# Designing a nanobody against the UPF0102 protein Dfer_3709

A phenylalanine projecting from a helix, with a glutamate one turn away, marked the site studied on UPF0102 protein Dfer_3709 from Spirosomataceae. All structures and binding effects described here came from computation, and only experiments could confirm them.

Target sequence: MSQANDLGRWGETTAASFLAEKGFKIIARNYRNWQSEIDLIAAKDDMLIFIEVKTRTGMAFGMPEEFVNVTKARLIMRAAEQYIFDVDWENDVRFDIISILVLPDGSTDIRHIEDAFSR

Starting nanobody: EVQLVESGGGVVQPGGSLRLSCVASRIDIEDLAIAWYRQTPGNQRDWLATIITTGQIKYADSVKGRFTVSRDNAKNTVYLQMNSLRPEDTALYYCRDKILQYWGQGTLVTVSS

Predicted complex (target, then binder):
Amino acid sequence: MSQANDLGRWGETTAASFLAEKGFKIIARNYRNWQSEIDLIAAKDDMLIFIEVKTRTGMAFGMPEEFVNVTKARLIMRAAEQYIFDVDWENDVRFDIISILVLPDGSTDIRHIEDAFSR
Amino acid sequence: EVQLVESGGGVVQPGGSLRLSCVASRIDIEDLAIAWYRQTPGNQRDWLATIITTGQIKYADSVKGRFTVSRDNAKNTVYLQMNSLRPEDTALYYCRDKILQYWGQGTLVTVSS
């Protein structure tokens, strides 16, 4: 298994655990349609939250991607729109980023950027 | 700033028809997932119908067969055609983009004799 796959999978699990500790209910992981994938789907307080997880190692070089580029954001929004349609979600939605930096000492720095696509 | 503006509301007798419009500005309507809602005083907004970017459409059971959604990209508009109107359809009607979550200001429909 490649190091990139392992790190990505670990990052998604770490983000899911982080969210669960904050009171989010994890609904789905790696939701796919033919054009895109959503890393995590979670719910809290009648809000459905679509989460992009970004994981990096080392010292925080090239500071955190606190946003998703326009093209990626559009693909994520299209996948979310199909999910919302398929499950008849009627309440609010939000798009978040969880950025995880793994430091050299093995510790992690996790940033939860709420409503990240409105910027 | 992206805006959604509803229009076409008014007073109509039971059994009548109205067509509501939801016009988008500063964004193409074909890039939006538009839903229609209605609200009476003291109640939550009721979902009525959704059209997503692929053209797929769903309706709430309460309006299925009476209401029809369509989209006209050239006019940057989503329509709600309402037929066989009943007094219980009296409400403030809103369109909303479900992904970007823009709301319109609403257009009032009154069904009374």
């Amino acid at each position: 298994m490649s190091q990139a796959n392992d790190l990505g999978r670990w990052g998604e699990t770490t983000a899911a655990s982080f969210l669960a500790e904050k009171g989010f209910k994890i609904i789905a992981r790696n939701y796919r349609n033919w054009q895109s994938e959503i890393d995590l789907i979670a719910a809290k307080d009648d809000m459905l939250i679509f989460i992009e997880v970004k994981t990096r190692t080392g010292m925080a070089f090239g500071m955190p991607e606190e946003f998703v580029n326009v093209t990626k954001a559009r693909l994520i929004m299209r996948a979310a729109e199909q999910y919302i349609f398929d499950v008849d979600w009627e309440n609010d939605v939000r798009f978040d980023i969880i950025s995880i930096l793994v430091l050299p000492d093995g510790s992690t720095d996790i940033r939860h950027i709420e409503d990240a696509f409105s910027r | 700033e992206v805006q959604l503006v509803e229009s076409g509301g008014g007073v109509v007798q039971p059994g009548g028809s109205l067509r509501l419009s939801c016009v988008a500005s500063r964004i193409d309507i074909e890039d939006l997932a538009i839903a229609w809602y209605r609200q009476t005083p003291g109640n939550q907004r009721d979902w009525l119908a959704t059209i997503i970017t692929t053209g797929q459409i769903k309706y709430a059971d309460s309006v299925k067969g009476r209401f029809t959604v369509s989209r006209d990209n050239a006019k940057n508009t989503v329509y709600l055609q309402m037929n066989s109107l009943r007094p219980e359809d009296t409400a403030l009607y809103y369109c909303r983009d479900k992904i970007l979550q823009y709301w319109g200001q609403g257009t009032l429909v009154t069904v009374s004799s």

Residues are numbered sequentially along each chain, not by an antibody scheme. In the starting design, which served as the first lead, the binder's CDR2 residues I52, Q56 and K58 surrounded that phenylalanine, target F85. Binder T53 hydrogen-bonded to the glutamate, target E81, and D31 in CDR1 paired with target R78. CDR3 reached target M77, D92, V93 and F95, while framework residues Y37 and W47 met target E90.

1. The CDR2 mutation I52→P was predicted to impair binding severely. Isoleucine had rested against target E81 and F85, whereas proline reached only F85, and binder Q56 lost its hold on target Q82 and F85. New salt bridges to target R74 and E90 did not compensate. Proline restricts the backbone and may have distorted the loop.

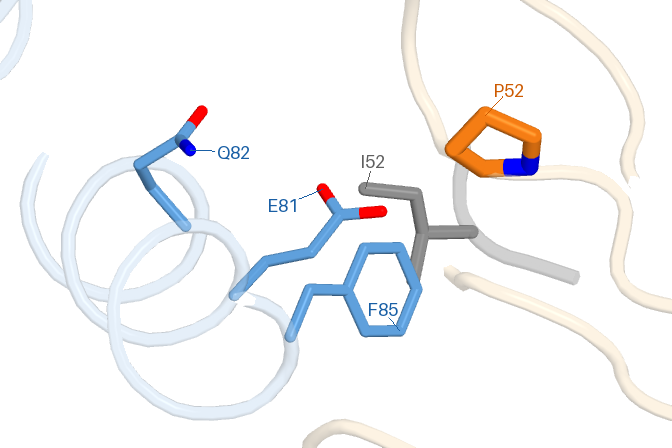
Binder I52→P beside target E81, Q82 and F85, with the old side chain gray, the new one orange and target residues blue. These views use one predicted model apiece and draw its polar contacts as dashes; only those that persist from model to model count as bonds in the text.

2. The combination D31→H + R96→Y + I99→T was expected to reduce affinity sharply. In CDR1, histidine replaced the salt bridge to target R78 with a hydrogen bond. In CDR3, tyrosine gave up the salt bridge to target D92, and the small, polar threonine touched only target E81, where isoleucine had also covered M77, A80 and F95. Any of these losses could have contributed.

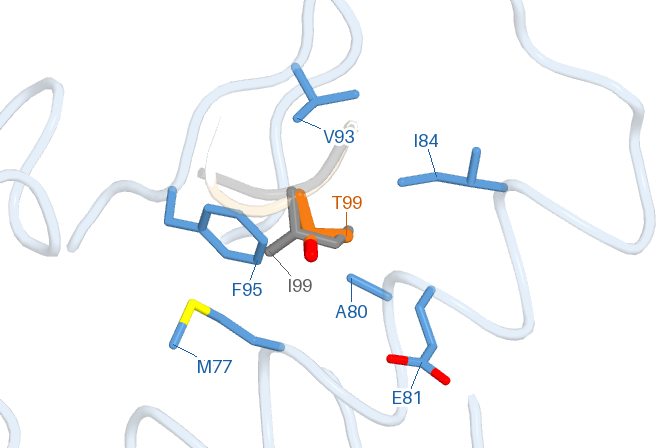
Binder I99→T among target M77, A80, E81, I84, V93 and F95.

3. With I52→L in CDR2, binding was predicted to be greatly impaired. The variant could not be placed reliably on the target, so the fate of the contacts with target E81 and F85 was unknown. Leucine matches isoleucine in size but branches farther from the backbone, which suggested that shape mattered here.

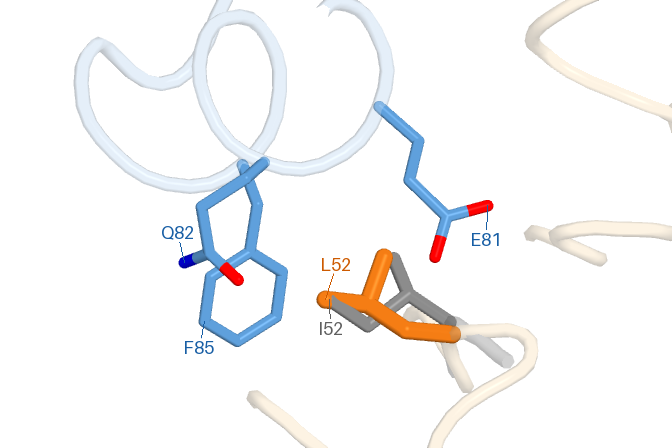
Binder I52→L near target E81, Q82 and F85.

4. The CDR3 mutation I99→F was expected to leave affinity about the same. The ring kept isoleucine's contacts with target M77, A80, E81 and F95 and extended to I84, V93 and R119. This largely hydrophobic patch apparently had room for more bulk without rewarding it, and the starting design remained the current lead.

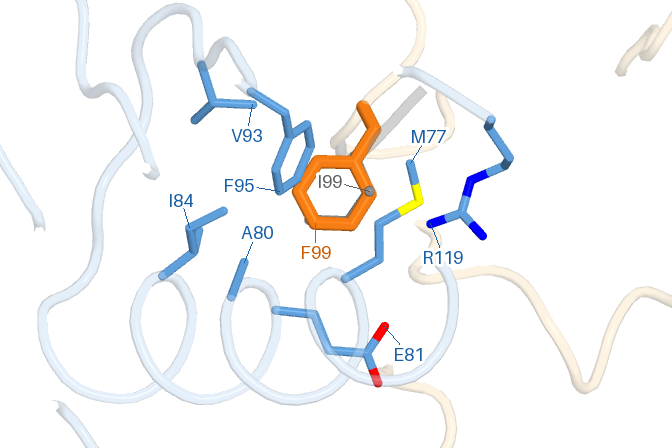
Binder I99→F with target M77, A80, E81, I84, V93, F95 and R119.

5. Together, I52→A + Q56→W + L100→F were predicted to impair binding heavily. In CDR2, alanine no longer reached target E81, and tryptophan lost glutamine's contacts with target Q82 and F85. In CDR3, phenylalanine lay against target M77 and F95, where leucine had only grazed M77. The whole binder shifted, breaking the salt bridge from its D31 to target R78, and no single mutation could be blamed.

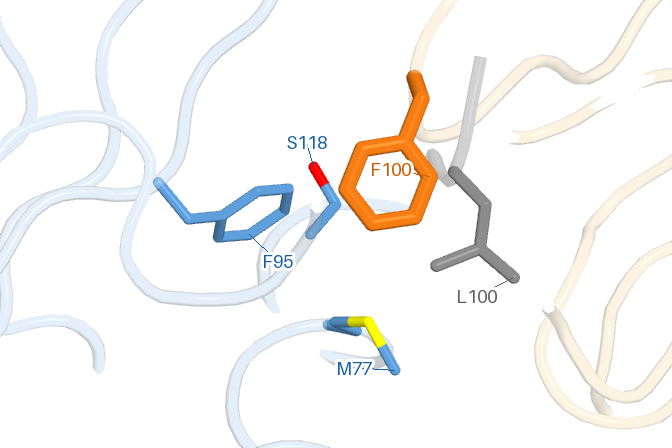
Binder L100→F beside target M77, F95 and S118.

6. For K58→T in CDR2, a large reduction in affinity was expected. Lysine had lain along target F85, hydrogen-bonded to its backbone and formed a salt bridge with target D88. No dependable model of the new complex emerged, but a short, neutral threonine probably could not supply the same reach or charge pairing.

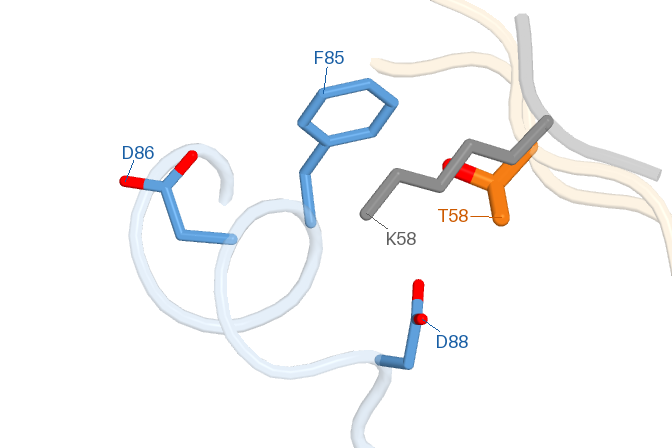
Binder K58→T near target F85, D86 and D88.

7. The CDR3 mutation Q101→N was predicted to improve binding. Shorter by one methylene, asparagine kept the contact with target D92 and the hydrogen bond to the backbone of target V93, though it no longer packed against V93. Binder I27, D31 and L32 newly engaged target R119. Those contacts had also appeared in trial 4 without benefit, so they did not fully explain the gain. This variant became the current lead.

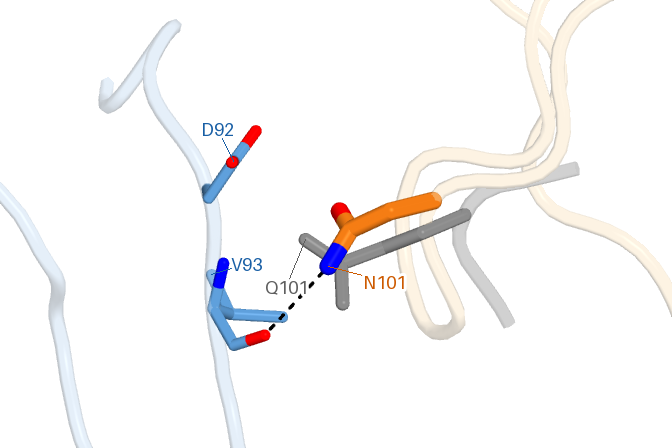
Binder Q101→N alongside target D92 and V93.

8. Introducing D31→G + K58→E + K98→Y, one in each CDR, was expected to reduce affinity drastically. The variant had no reliable bound arrangement. The mutations removed the binder's charged partners for target R78 and D88, along with a lysine that had hydrogen-bonded to the backbone of target W89 and E90. Binder E58 may also have repelled target D88, but the effects could not be separated.

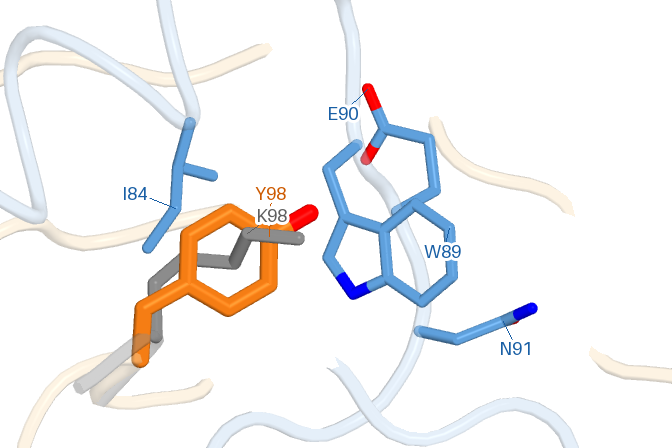
Binder K98→Y, overlaid on the earlier design's pose, with target I84, W89, E90 and N91.

9. The set T54→G + I99→V + N101→H was predicted to impair binding markedly. In CDR2, glycine lost threonine's contact with target W34. In CDR3, valine kept target M77, E81 and F95 but lost R119, while histidine preserved the hydrogen bond to the backbone of target V93. Binder Y37 also lost its bond to target E90. These modest changes did not readily account for so large a decline.

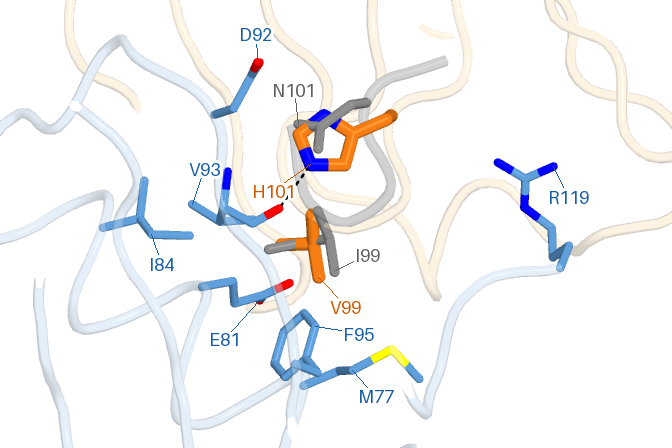
Binder I99→V + N101→H with target M77, E81, D92, V93, F95 and R119.

10. In CDR2, T53→I was expected to reduce affinity greatly. Isoleucine retained the backbone hydrogen bond to target E81 and added packing against target R78, but it had no hydroxyl to offer E81. Leaving that carboxylate beside a nonpolar group was a likely cause. Contacts from binder Y37 to target E90 and from binder I52 to target E81 also disappeared.

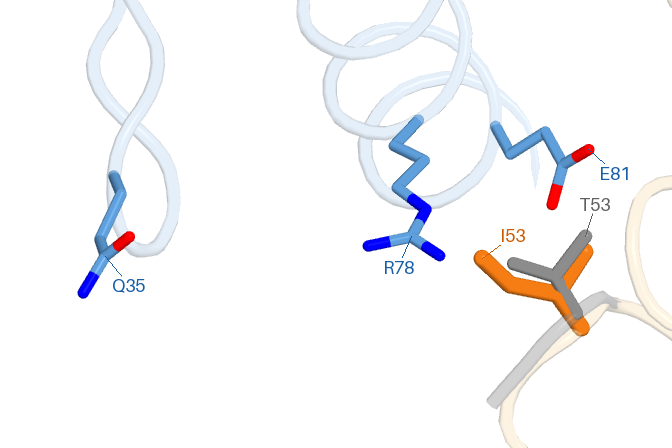
Binder T53→I near target Q35, R78 and E81.

11. Little change in binding was predicted for I57→S + I99→V + L100→I, and the current lead was kept. Position 57 in CDR2 only skimmed target F85 with either side chain. In CDR3, valine still met target M77, E81, F95 and R119, and isoleucine still met target S118 and R119. The tolerance of valine here suggested that it had not caused the decline in trial 9 by itself.

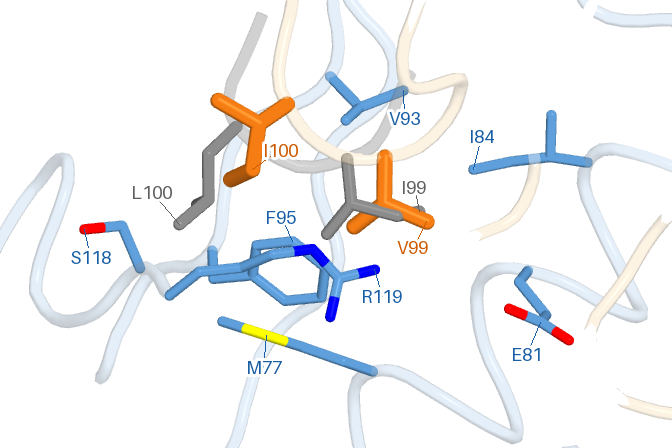
Binder I99→V + L100→I among target M77, E81, F95, S118 and R119.

12. The CDR2 mutation I52→W was predicted to impair binding severely. Tryptophan kept target E81 and F85 and added I84, yet binder I27, D31 and L32 all lost target R119. Its bulk may have disturbed the seating of neighboring CDR1. Since proline and leucine had also fared badly, the position seemed to need the particular shape of isoleucine.

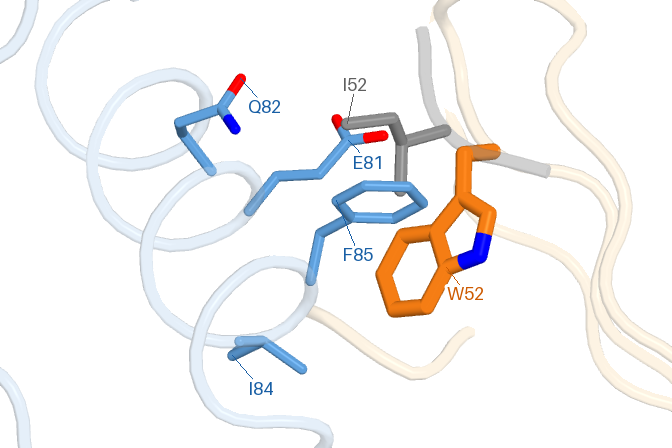
Binder I52→W beside target E81, Q82, I84 and F85.

13. Making D97→S in CDR3 was expected to reduce affinity. Aspartate had formed a salt bridge with target R119, whereas serine made no lasting contact with the target. Binder I27, D31 and L32 lost that arginine too, suggesting that the charge pair had held it within their reach.

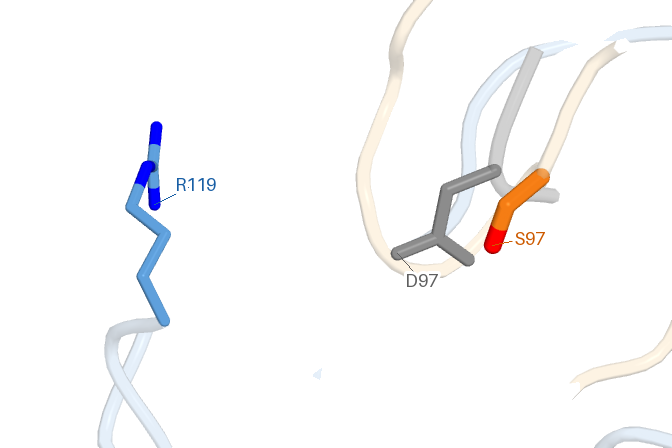
Binder D97→S with target R119.

14. The combination D31→E + T53→S + R96→K was expected to enhance affinity. In CDR1, the longer glutamate formed salt bridges with target R74 as well as R78. In CDR2, serine preserved the hydrogen bonds to target E81 and also bonded to R78. In CDR3, lysine kept the salt bridge to target D92 but lost arginine's bond to the backbone of target E90. Each mutation conserved a charge or hydroxyl while altering its fit. None could be credited alone, and all three passed into the current lead.

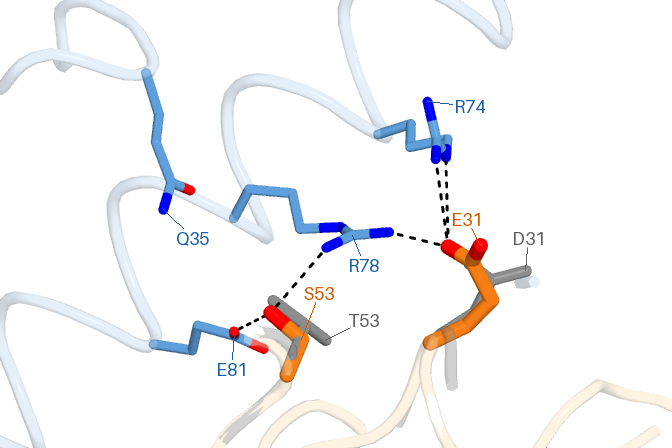
Binder D31→E + T53→S near target Q35, R74, R78 and E81.

15. With E30→T in CDR1, predicted binding was essentially unchanged. Both side chains merely brushed target R78, so the charge at this peripheral position appeared dispensable. Binder S53 lost its hydrogen bond to that arginine at no evident cost. The mutation was not carried forward.

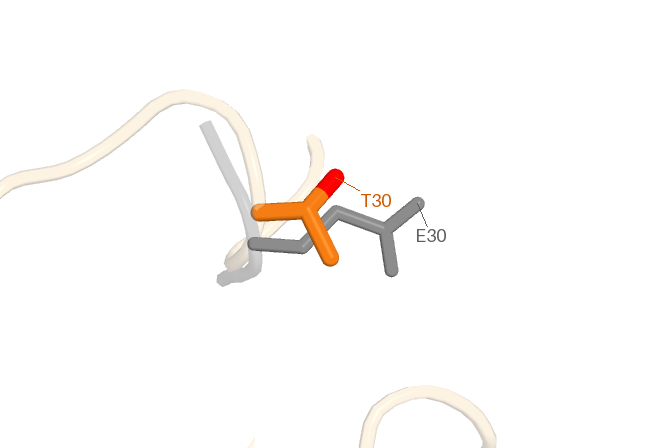
Binder E30→T, with no target residue near enough to be drawn.

16. The CDR2 mutation S53→D was predicted to impair binding. Aspartate gained a salt bridge to target R78, but binder E31 lost its own to the same residue. A negative charge also now sat close to target E81, where serine's hydroxyl had formed a hydrogen bond. Taken with trial 10, this pointed to a need for a hydrogen-bond donor facing that glutamate.

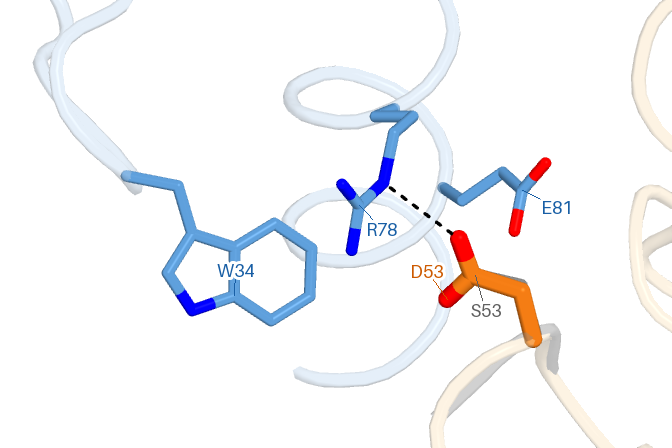
Binder S53→D beside target W34, R78 and E81.

17. In CDR2, T50→I was predicted to improve binding. Threonine had scarcely reached target F85, whereas isoleucine packed against it, probably burying more of the aromatic ring while keeping a β-branched shape. Binder S53 also exchanged its hydrogen bond to target R78 for a packing contact. The mutation was retained.

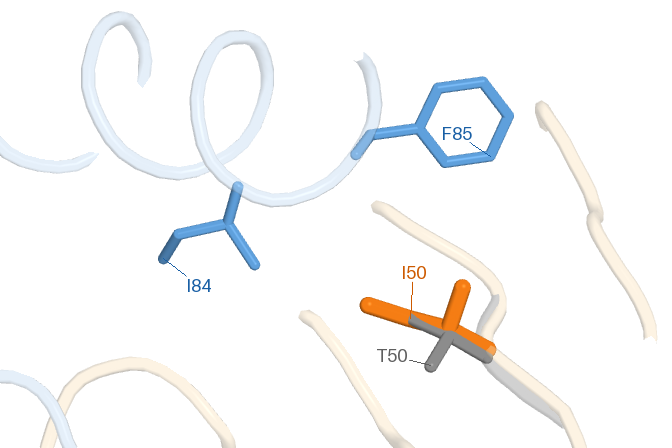
Binder T50→I next to target I84 and F85.

The best design overall carried D31→E + T50→I + T53→S + R96→K + Q101→N. It was predicted to bind far better than the starting nanobody, and its interface was modelled with confidence.

Final nanobody: EVQLVESGGGVVQPGGSLRLSCVASRIDIEELAIAWYRQTPGNQRDWLAIIISTGQIKYADSVKGRFTVSRDNAKNTVYLQMNSLRPEDTALYYCKDKILNYWGQGTLVTVSS

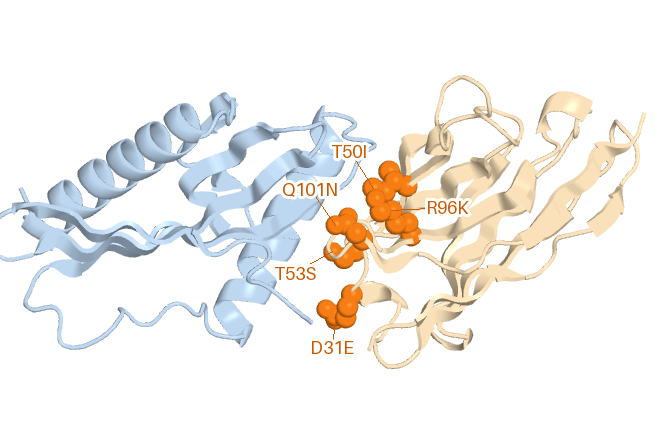
The whole final complex, with the target pale blue, the binder pale orange and side chains that differ from the start as orange spheres.

Along the target helix, the predictions favored a closely fitted surround for target F85: isoleucines at binder positions 50 and 52, accompanied by Q56 and by a lysine at 58 that could also reach target D88. They favored a small hydroxyl side chain at binder position 53 for target E81, and the best designs kept an acid at 31 for target R78.

In CDR3, the favored pattern was a positive charge at 96 for target D92, aspartate at 97 for target R119 and asparagine at 101 for the backbone of target V93, with binder K98 bonding to the backbone around target E90. Binder position 99 accepted hydrophobic side chains of several sizes against target M77 and F95, and peripheral positions 30 and 57 tolerated the changes tried. The predictions argued against reshaping binder I52, placing a nonpolar or acidic group at 53, or removing the charges at 58 and 97, and they gave no reason to add bulk merely to touch more of the target.